# A nanobody on a helix-turn-helix protein: reading the interface mutation by mutation

The target surface covered by this binder is a patchwork of charge and grease. Acidic and basic side chains sit close together around a small hydrophobic center, with a proline-containing loop at one edge. The patch belongs to an HTH domain-containing protein from Cyanobium usitatum, and the binder is a nanobody, a single antibody domain that makes contact through three loops, CDR1 to CDR3.

Everything below, structures and outcomes alike, comes from computer prediction; nothing was measured in a laboratory.

Target sequence: MDFRKLCSALRLLETQGGDARIADAQIIALLMERGPQTYEQLCSHLALSNSAVSRTVQRLSAINRKGKPGFGLVAVERDPREGRRYLALLSQRGRVFLDGIEAS

Starting nanobody sequence: QVQLVESGGGLVQPGGSLRLSCAASGFTLSRYSMAWFRQAPGKEREGVSWLSRSGSYTTYVDSVKDRFTISRHNANNTVYLQMNMLKPEDTAIYYCAASRYGGYKDRESYYDYWGQGTQVTVSS

Predicted starting complex, target first:
Amino acid sequence: MDFRKLCSALRLLETQGGDARIADAQIIALLMERGPQTYEQLCSHLALSNSAVSRTVQRLSAINRKGKPGFGLVAVERDPREGRRYLALLSQRGRVFLDGIEAS
Amino acid sequence: QVQLVESGGGLVQPGGSLRLSCAASGFTLSRYSMAWFRQAPGKEREGVSWLSRSGSYTTYVDSVKDRFTISRHNANNTVYLQMNMLKPEDTAIYYCAASRYGGYKDRESYYDYWGQGTQVTVSS
């Protein structure tokens, strides 16, 4: 996956009512490469604060913090091994979105 | 047509080694994350090992750490599972699986393609 293609595709979503950022592409690229990640793993790999990761994951989710539609590219599930932890992962819509970029 | 085909299973004595192969046809493995799963008689299928899309990261279930190694050879479009110091508890049908994006050794739903499985039997 070319990071430039990902950024360009996110900018197209931005014109449909979103506000895409570099962190959005960074999190998506990391999830593509490494699969599901805890918030702590996202913070560590990307050198982002907990609040920055939380805001970005919410923006990438189906419903953002304001209760409005987000990008819908990321989902959050409980870690089956440690129920107090959550995993961020690509949603089905996120996989379809990335398939579209790979085909172009 | 996309297919994954496992081979290399068989009967081995405890302490022995086997190398499983998973050959892909109809797609290029270098753009996929790969995993091995196994299912022992009467048990649920469990994740064994996982290899990231680039090949830079791996994980293993605790029971096989330091004994099993997952690897990918892009030139022959094949993923391997090297299994050393085999125990009777490793007896199972082993399946390879591929996911275009993400994937994790414990989540079958993340995998798009599955092989038919190959039997590994470790005689006690």

Residues are numbered sequentially along each chain, not by an antibody scheme.

On the target, E33, E77, D99 and E102 supply negative charge, R34, R81 and R95 supply positive charge, and M32, L89, L90 and L98 are greasy. P36 and P80 lie in loops.

In the starting nanobody, R31 in CDR1 and R53 in CDR2 formed salt bridges with target E102. S52 and S54 in CDR2 hydrogen-bonded to E33, while W50 and Y57 packed against R34. CDR3 did the most. Its Y101 lay among M32, L90, R95, L98, D99 and E102, and R100, D106, R107 and D112 paired with D99, R81, E77 and R95 respectively. Y104 and Y110 covered P36, and Y110 also reached L89 and E77.

Each design below changed the parent sequence, meaning the best sequence so far. A design predicted to improve on it became the new parent.

## S99->T/G103->P

This design changed two CDR3 positions, and it was predicted to bind more tightly than the starting nanobody. Both mutations were carried forward. S99 had only grazed target R95, and T99 made no steady contact. G103 had brushed R34, G35 and P36, whereas P103 packed on R34. Elsewhere, S56 gained a hydrogen bond to E33, but W50 lost its packing on R34 and D112 its salt bridge with R95. The larger surface of proline may have helped, though the pair was not separated.

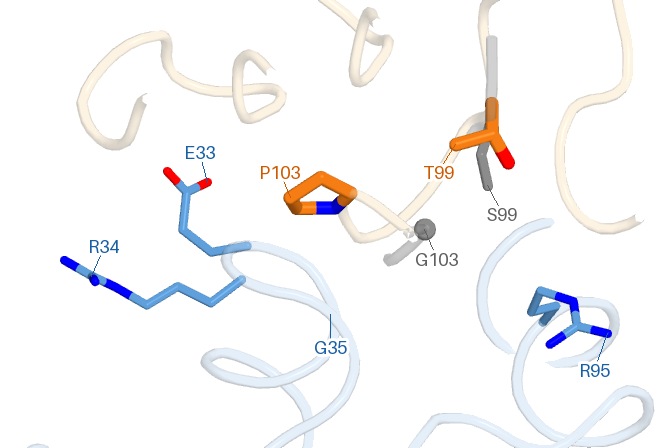
Close-up of S99->T and G103->P, with the old side chains gray, the new ones orange and target residues E33, R34, G35 and R95 blue. Each close-up shows one of several predicted models, with close polar atoms joined by dashes; the text counts only contacts that most of the models share.

## S52->N/R107->Q

With one mutation in CDR2 and one in CDR3, this design was predicted to bind far more weakly, so the parent sequence stayed. N52 still hydrogen-bonded to E33, now to its backbone. R107 had held a salt bridge with target E77, while Q107 only skimmed P36, P80 and L87. Glutamine is uncharged and cannot form that salt bridge, which probably contributed to the loss.

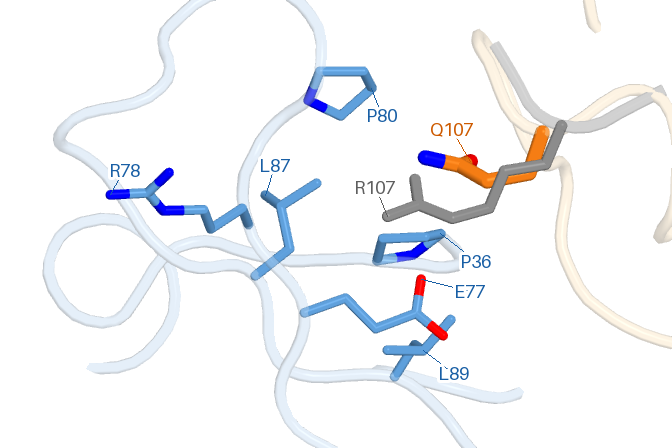
Close-up of R107->Q, with target residues P36, E77, R78, P80, L87 and L89.

## S109->D/Y110->L

These neighboring CDR3 mutations were expected to enhance affinity, and both joined the parent sequence. Position 109 had no steady target contact before or after. Y110 had hydrogen-bonded to target E77 and packed on L89 and R95; L110 kept neither contact, but its backbone hydrogen-bonded to R95. The listed contacts do not clearly explain the gain, and the two mutations were not tested apart.

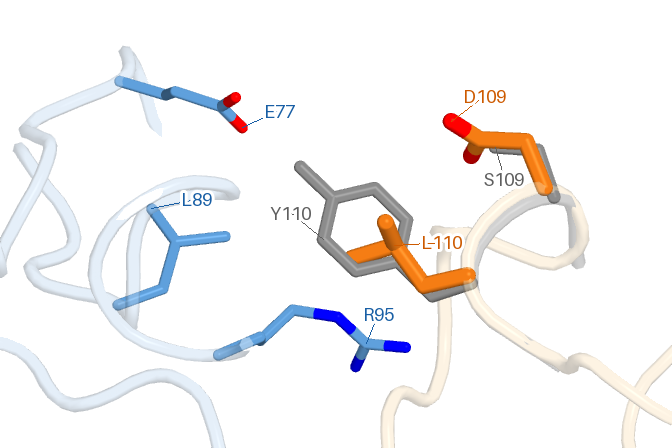
Close-up of S109->D and Y110->L, with target residues E77, L89 and R95.

## Y104->F/D106->N

Both of these CDR3 mutations are small in size, yet predicted affinity fell sharply and the parent sequence was kept. Y104 had packed on target P36 and hydrogen-bonded to R95, and D106 had formed a salt bridge with R81 while packing on P80. The variant had no reliably predicted placement, so its new contacts cannot be read. Asparagine lacks the negative charge that paired with R81, a likely part of the cost.

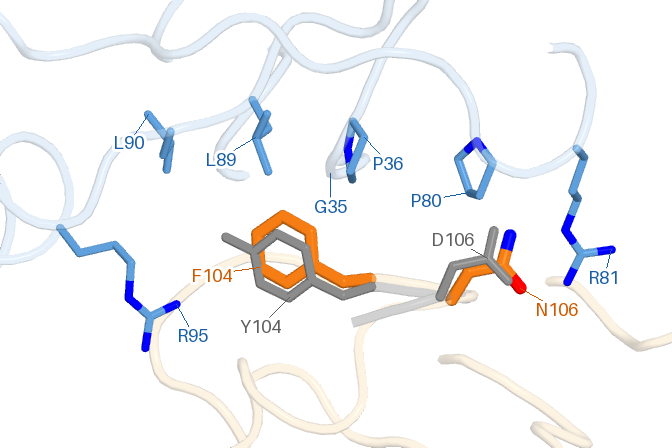
Close-up of Y104->F and D106->N, laid onto the earlier design's pose, with target residues G35, P36, P80, R81, L89, L90 and R95.

## R31->S/G102->Q

One mutation fell in CDR1 and the other in CDR3. The combination was predicted to bind much more weakly than the parent sequence, which remained in place. R31 had formed a salt bridge with target E102. G102 had made backbone-to-backbone hydrogen bonds with M32 and G35. The model could not settle on a position for the variant. Serine cannot replace the lost charge, and this may be one reason, but glutamine's share is unknown.

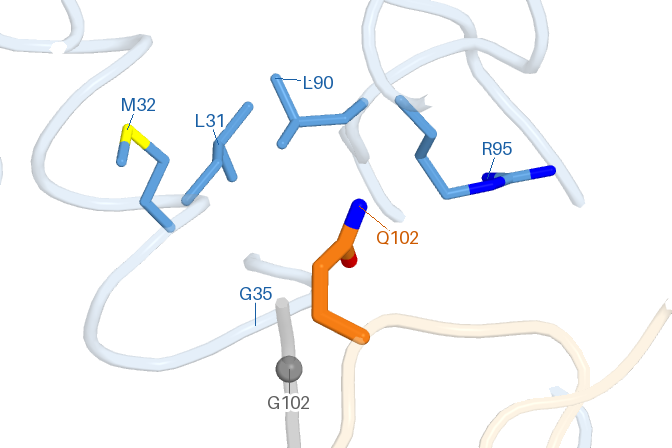
Close-up of G102->Q, with target residues L31, M32, G35, L90 and R95.

## R53->S/P103->G

This design paired a CDR2 mutation with a return to the original glycine at 103. It was expected to reduce affinity severely, and P103 was retained. R53 had formed a salt bridge with target E102; S53 hydrogen-bonded to K5 and E33 instead. G103 only brushed R34, G35 and P36. W50 regained packing on R34, but S56 lost its hydrogen bond to E33. The missing positive charge opposite E102 probably mattered, alongside an unknown contribution from P103->G.

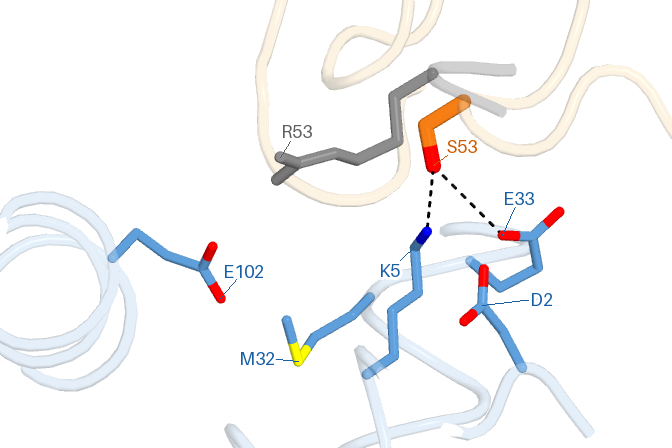
Close-up of R53->S, with target residues D2, K5, M32, E33 and E102.

## R53->Y/G102->D

Here tyrosine replaced the CDR2 arginine, and aspartate the CDR3 glycine. Predicted affinity dropped by a large margin, leaving the parent sequence unchanged. The salt bridge from R53 to target E102 and the backbone hydrogen bonds from G102 to M32 and G35 were both at stake, and no dependable arrangement emerged to show what replaced them. Tyrosine offers size and aromaticity but no positive charge for E102, a plausible weakness.

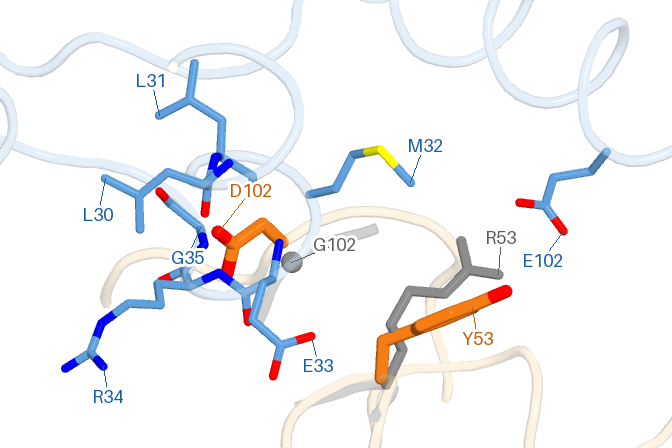
Close-up of R53->Y and G102->D, laid onto the earlier design's pose, with target residues L30, L31, M32, E33, R34, G35 and E102.

## S56->H/R107->K

One CDR2 serine became histidine, and one CDR3 arginine became lysine. The design was predicted to bind more weakly, though not drastically so, and the parent sequence stood. S56 had hydrogen-bonded to target E33, while H56 merely grazed it. K107 kept the salt bridge with E77 and added packing on L89. The weakened contact at E33 may explain the fall, but an effect of lysine cannot be excluded.

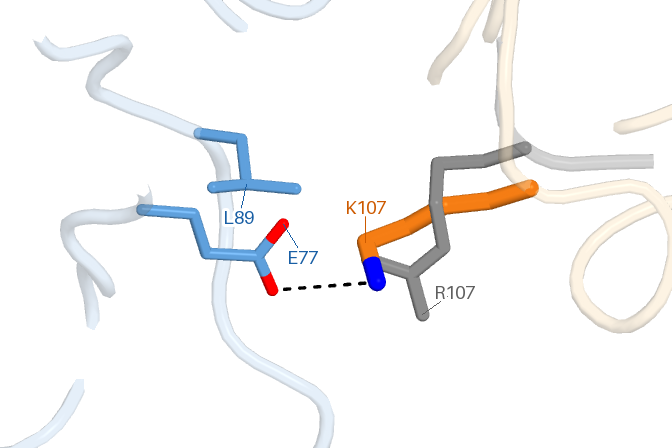
Close-up of R107->K, with target residues E77 and L89.

## R53->I/L110->D

A greasy residue entered CDR2 and an acidic one entered CDR3. This design was expected to reduce affinity greatly, and neither mutation was kept. R53 had paired with target E102, and the backbone of L110 had hydrogen-bonded to R95. The variant's position was too uncertain to compare contacts. Isoleucine cannot form a salt bridge with E102, a probable handicap, while the effect of D110 remains unseparated.

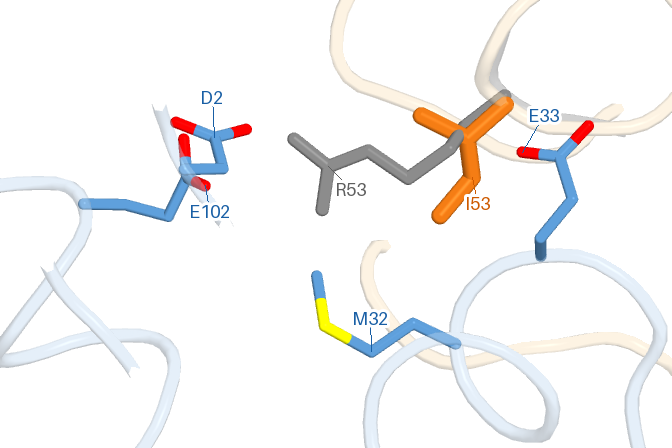
Close-up of R53->I, laid onto the earlier design's pose, with target residues D2, M32, E33 and E102.

## Y57->L/P103->G

Leucine replaced a CDR2 tyrosine, and position 103 again returned to glycine. Predicted affinity fell heavily, so the parent sequence kept Y57 and P103. L57 still packed on target R34, as Y57 had, but G103 lost its firm packing there. W50 and L110 gained packing on R34 and P36, while D106 lost both its salt bridge with R81 and its packing on P80. That lost charge pairing is a likely contributor, whichever mutation caused it.

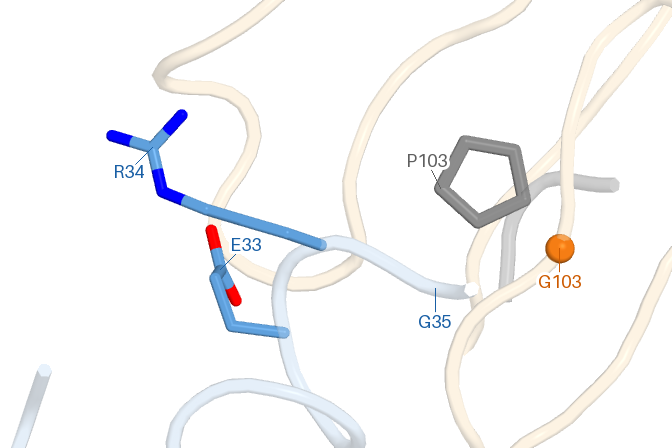
Close-up of P103->G, with target residues E33, R34 and G35.

## R53->E/G102->A

This design reversed the charge at CDR2 position 53 and added a single methyl group at CDR3 position 102. It was predicted to bind far more weakly, and the parent sequence continued unchanged. R53 had met target E102 as an opposite charge; glutamate there would bring two negative charges together, a likely source of repulsion. G102 had bonded through its backbone to M32 and G35. Without a trustworthy placement, the cost of alanine cannot be judged separately.

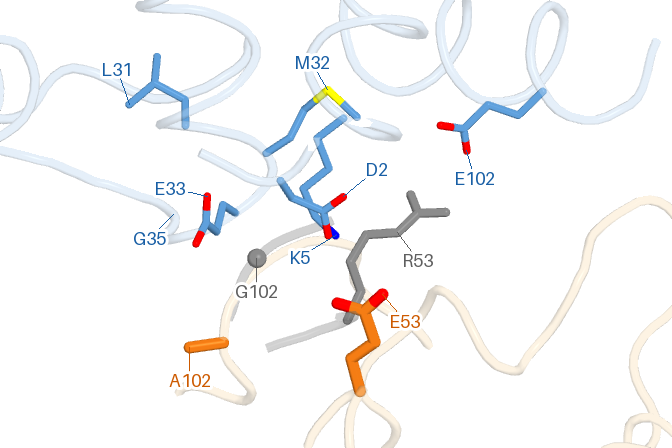
Close-up of R53->E and G102->A, with target residues D2, K5, L31, M32, E33, G35 and E102.

## Y101->T/Y104->F

Two CDR3 tyrosines were replaced, and the design was expected to lose a great deal of affinity. The parent sequence retained both. Y101 had packed on target M32, L90, R95, L98 and D99 and hydrogen-bonded to R95, L98 and D99. Y104 had packed on P36 and hydrogen-bonded to R95. No firm placement was predicted for the variant. Threonine is much smaller than tyrosine and has no aromatic ring, so it probably could not fill the same space.

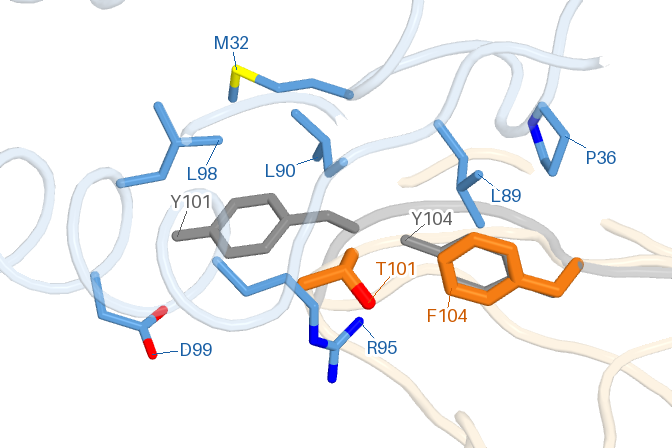
Close-up of Y101->T and Y104->F, laid onto the earlier design's pose, with target residues M32, P36, L89, L90, R95, L98 and D99.

## Y104->M/D106->Q

These two CDR3 mutations brought in a flexible greasy side chain and a neutral polar one. Predicted affinity again fell far below that of the parent sequence, which was retained. The contacts at risk were Y104 with target P36 and R95, and D106 with P80 and R81. The variant's own contacts could not be established. Glutamine, being neutral, cannot restore the salt bridge with R81, which may account for part of the drop.

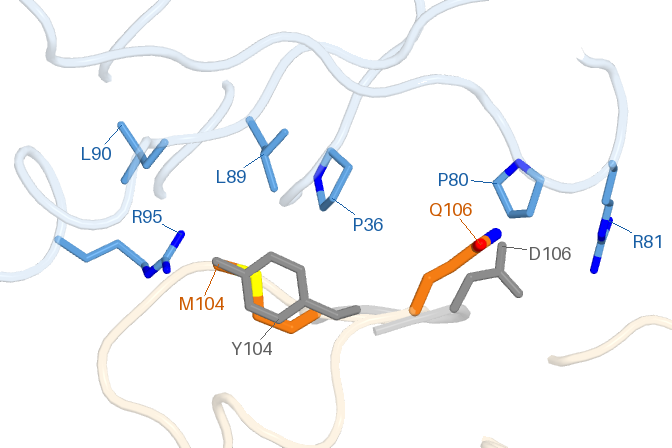
Close-up of Y104->M and D106->Q, with target residues P36, P80, R81, L89, L90 and R95.

## R31->K/S54->N

A CDR1 arginine became lysine, and a CDR2 serine became asparagine. The design was predicted to bind more weakly, by a moderate margin, so the parent sequence was kept. K31 made no steady contact, although R31 had formed a salt bridge with target E102. N54 packed on E33 but lost the hydrogen bond made by S54. R53 gained packing on K5. Having a positive charge at position 31 was apparently not enough to preserve the contact.

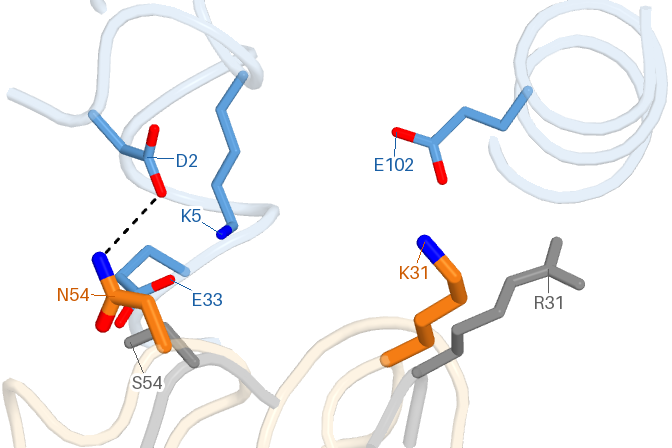
Close-up of R31->K and S54->N, with target residues D2, K5, E33 and E102.

## S54->N/R100->V

Asparagine appeared again at CDR2 position 54, this time with valine at CDR3 position 100. The design was expected to bind much more weakly, and the parent sequence held. S54 had hydrogen-bonded to target E33, and R100 had formed a salt bridge with D99. The variant could not be placed with confidence. Valine has no charge to offer D99, a probable part of the problem.

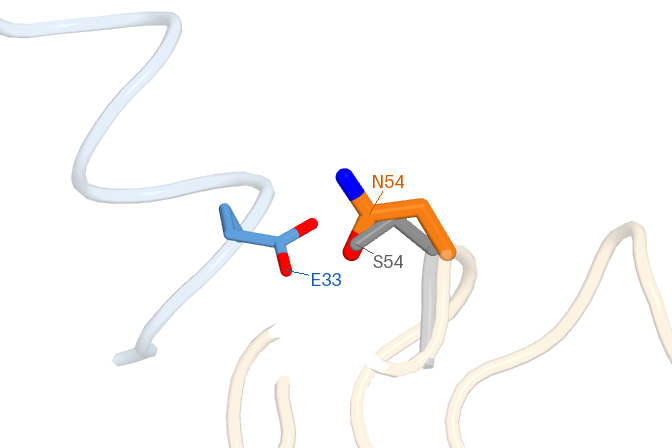
Close-up of S54->N, laid onto the earlier design's pose, with target residue E33.

## Y57->P/L110->W

Proline replaced the CDR2 tyrosine, and tryptophan replaced the CDR3 leucine. Predicted affinity declined steeply; Y57 and L110 stayed in the parent sequence. P57 still packed on target R34. W110 packed on L89 and R95, but the backbone hydrogen bond from position 110 to R95 was gone. S56 also lost its bond to E33, and P103 its packing on R34. Tryptophan's bulk may have disturbed the neighboring contacts, though proline could have done so too.

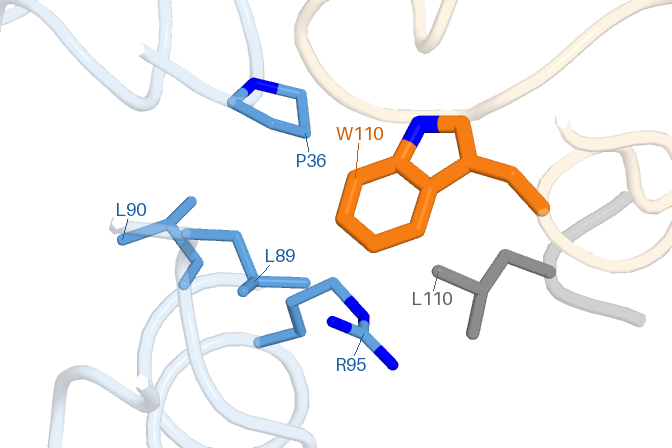
Close-up of L110->W, with target residues P36, L89, L90 and R95.

## S56->N/R100->Y

Asparagine replaced a CDR2 serine, and tyrosine replaced the CDR3 arginine. This design was predicted to bind far more weakly than the parent sequence, which was not altered. S56 had hydrogen-bonded to target E33, and R100 had paired with D99. No settled set of contacts was available for the variant. Tyrosine lacks the positive charge that suited D99, a likely disadvantage that cannot be separated from the change at 56.

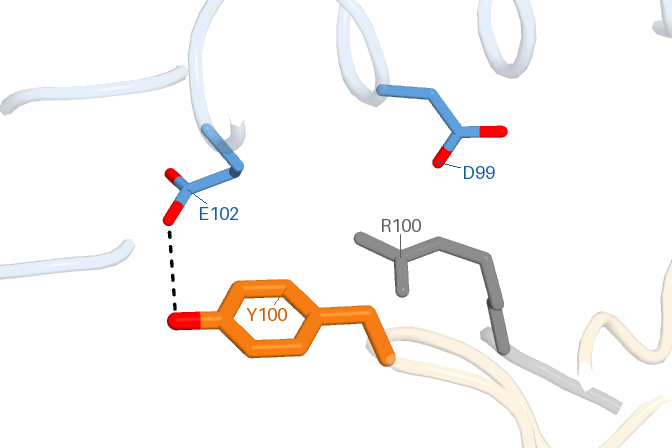
Close-up of R100->Y, with target residues D99 and E102.

## The best design and what this target wants

The overall best design carries S99->T, G103->P, S109->D and Y110->L. It was predicted to bind far more tightly than the starting nanobody, with moderate confidence in its interface.

Final nanobody sequence: QVQLVESGGGLVQPGGSLRLSCAASGFTLSRYSMAWFRQAPGKEREGVSWLSRSGSYTTYVDSVKDRFTISRHNANNTVYLQMNMLKPEDTAIYYCAATRYGPYKDREDLYDYWGQGTQVTVSS

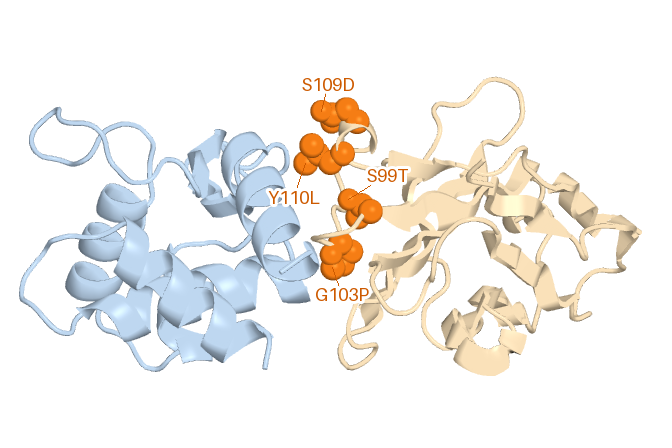
The whole final complex, with the target pale blue, the binder pale orange and the side chains that differ from the start shown as orange spheres.

The predictions favor a binder that matches the target's charges. Arginines at 31 and 53 face E102, R100 faces D99, and R107 faces E77. Neutral or acidic replacements accompanied large predicted losses. Lysine at 31 or 107 accompanied smaller ones, even though K107 kept its salt bridge. D106, opposite R81, also appears worth keeping: neither neutral substitute tried there was favored.

Shape and polarity seem to matter as well. Y101 covers the greasy center and Y104 meets P36 and R95, so aromatic side chains with a hydroxyl are the favored choice. G102 bonds through its backbone, and every side chain tried there came with a large loss. P103 packs on R34, and both returns to glycine fared poorly. Small serines at 52, 54 and 56 suit E33, while Y57 was favored over leucine and proline even though both still packed on R34. At 110, leucine outperformed aspartate and tryptophan in the predictions.

The things to avoid, then, are lost or reversed charges opposite E102, D99, E77 and R81, added side chains at 102, and a shrunken residue at 101. These lessons remain tentative because every design changed two positions at once, so no single mutation's effect was isolated.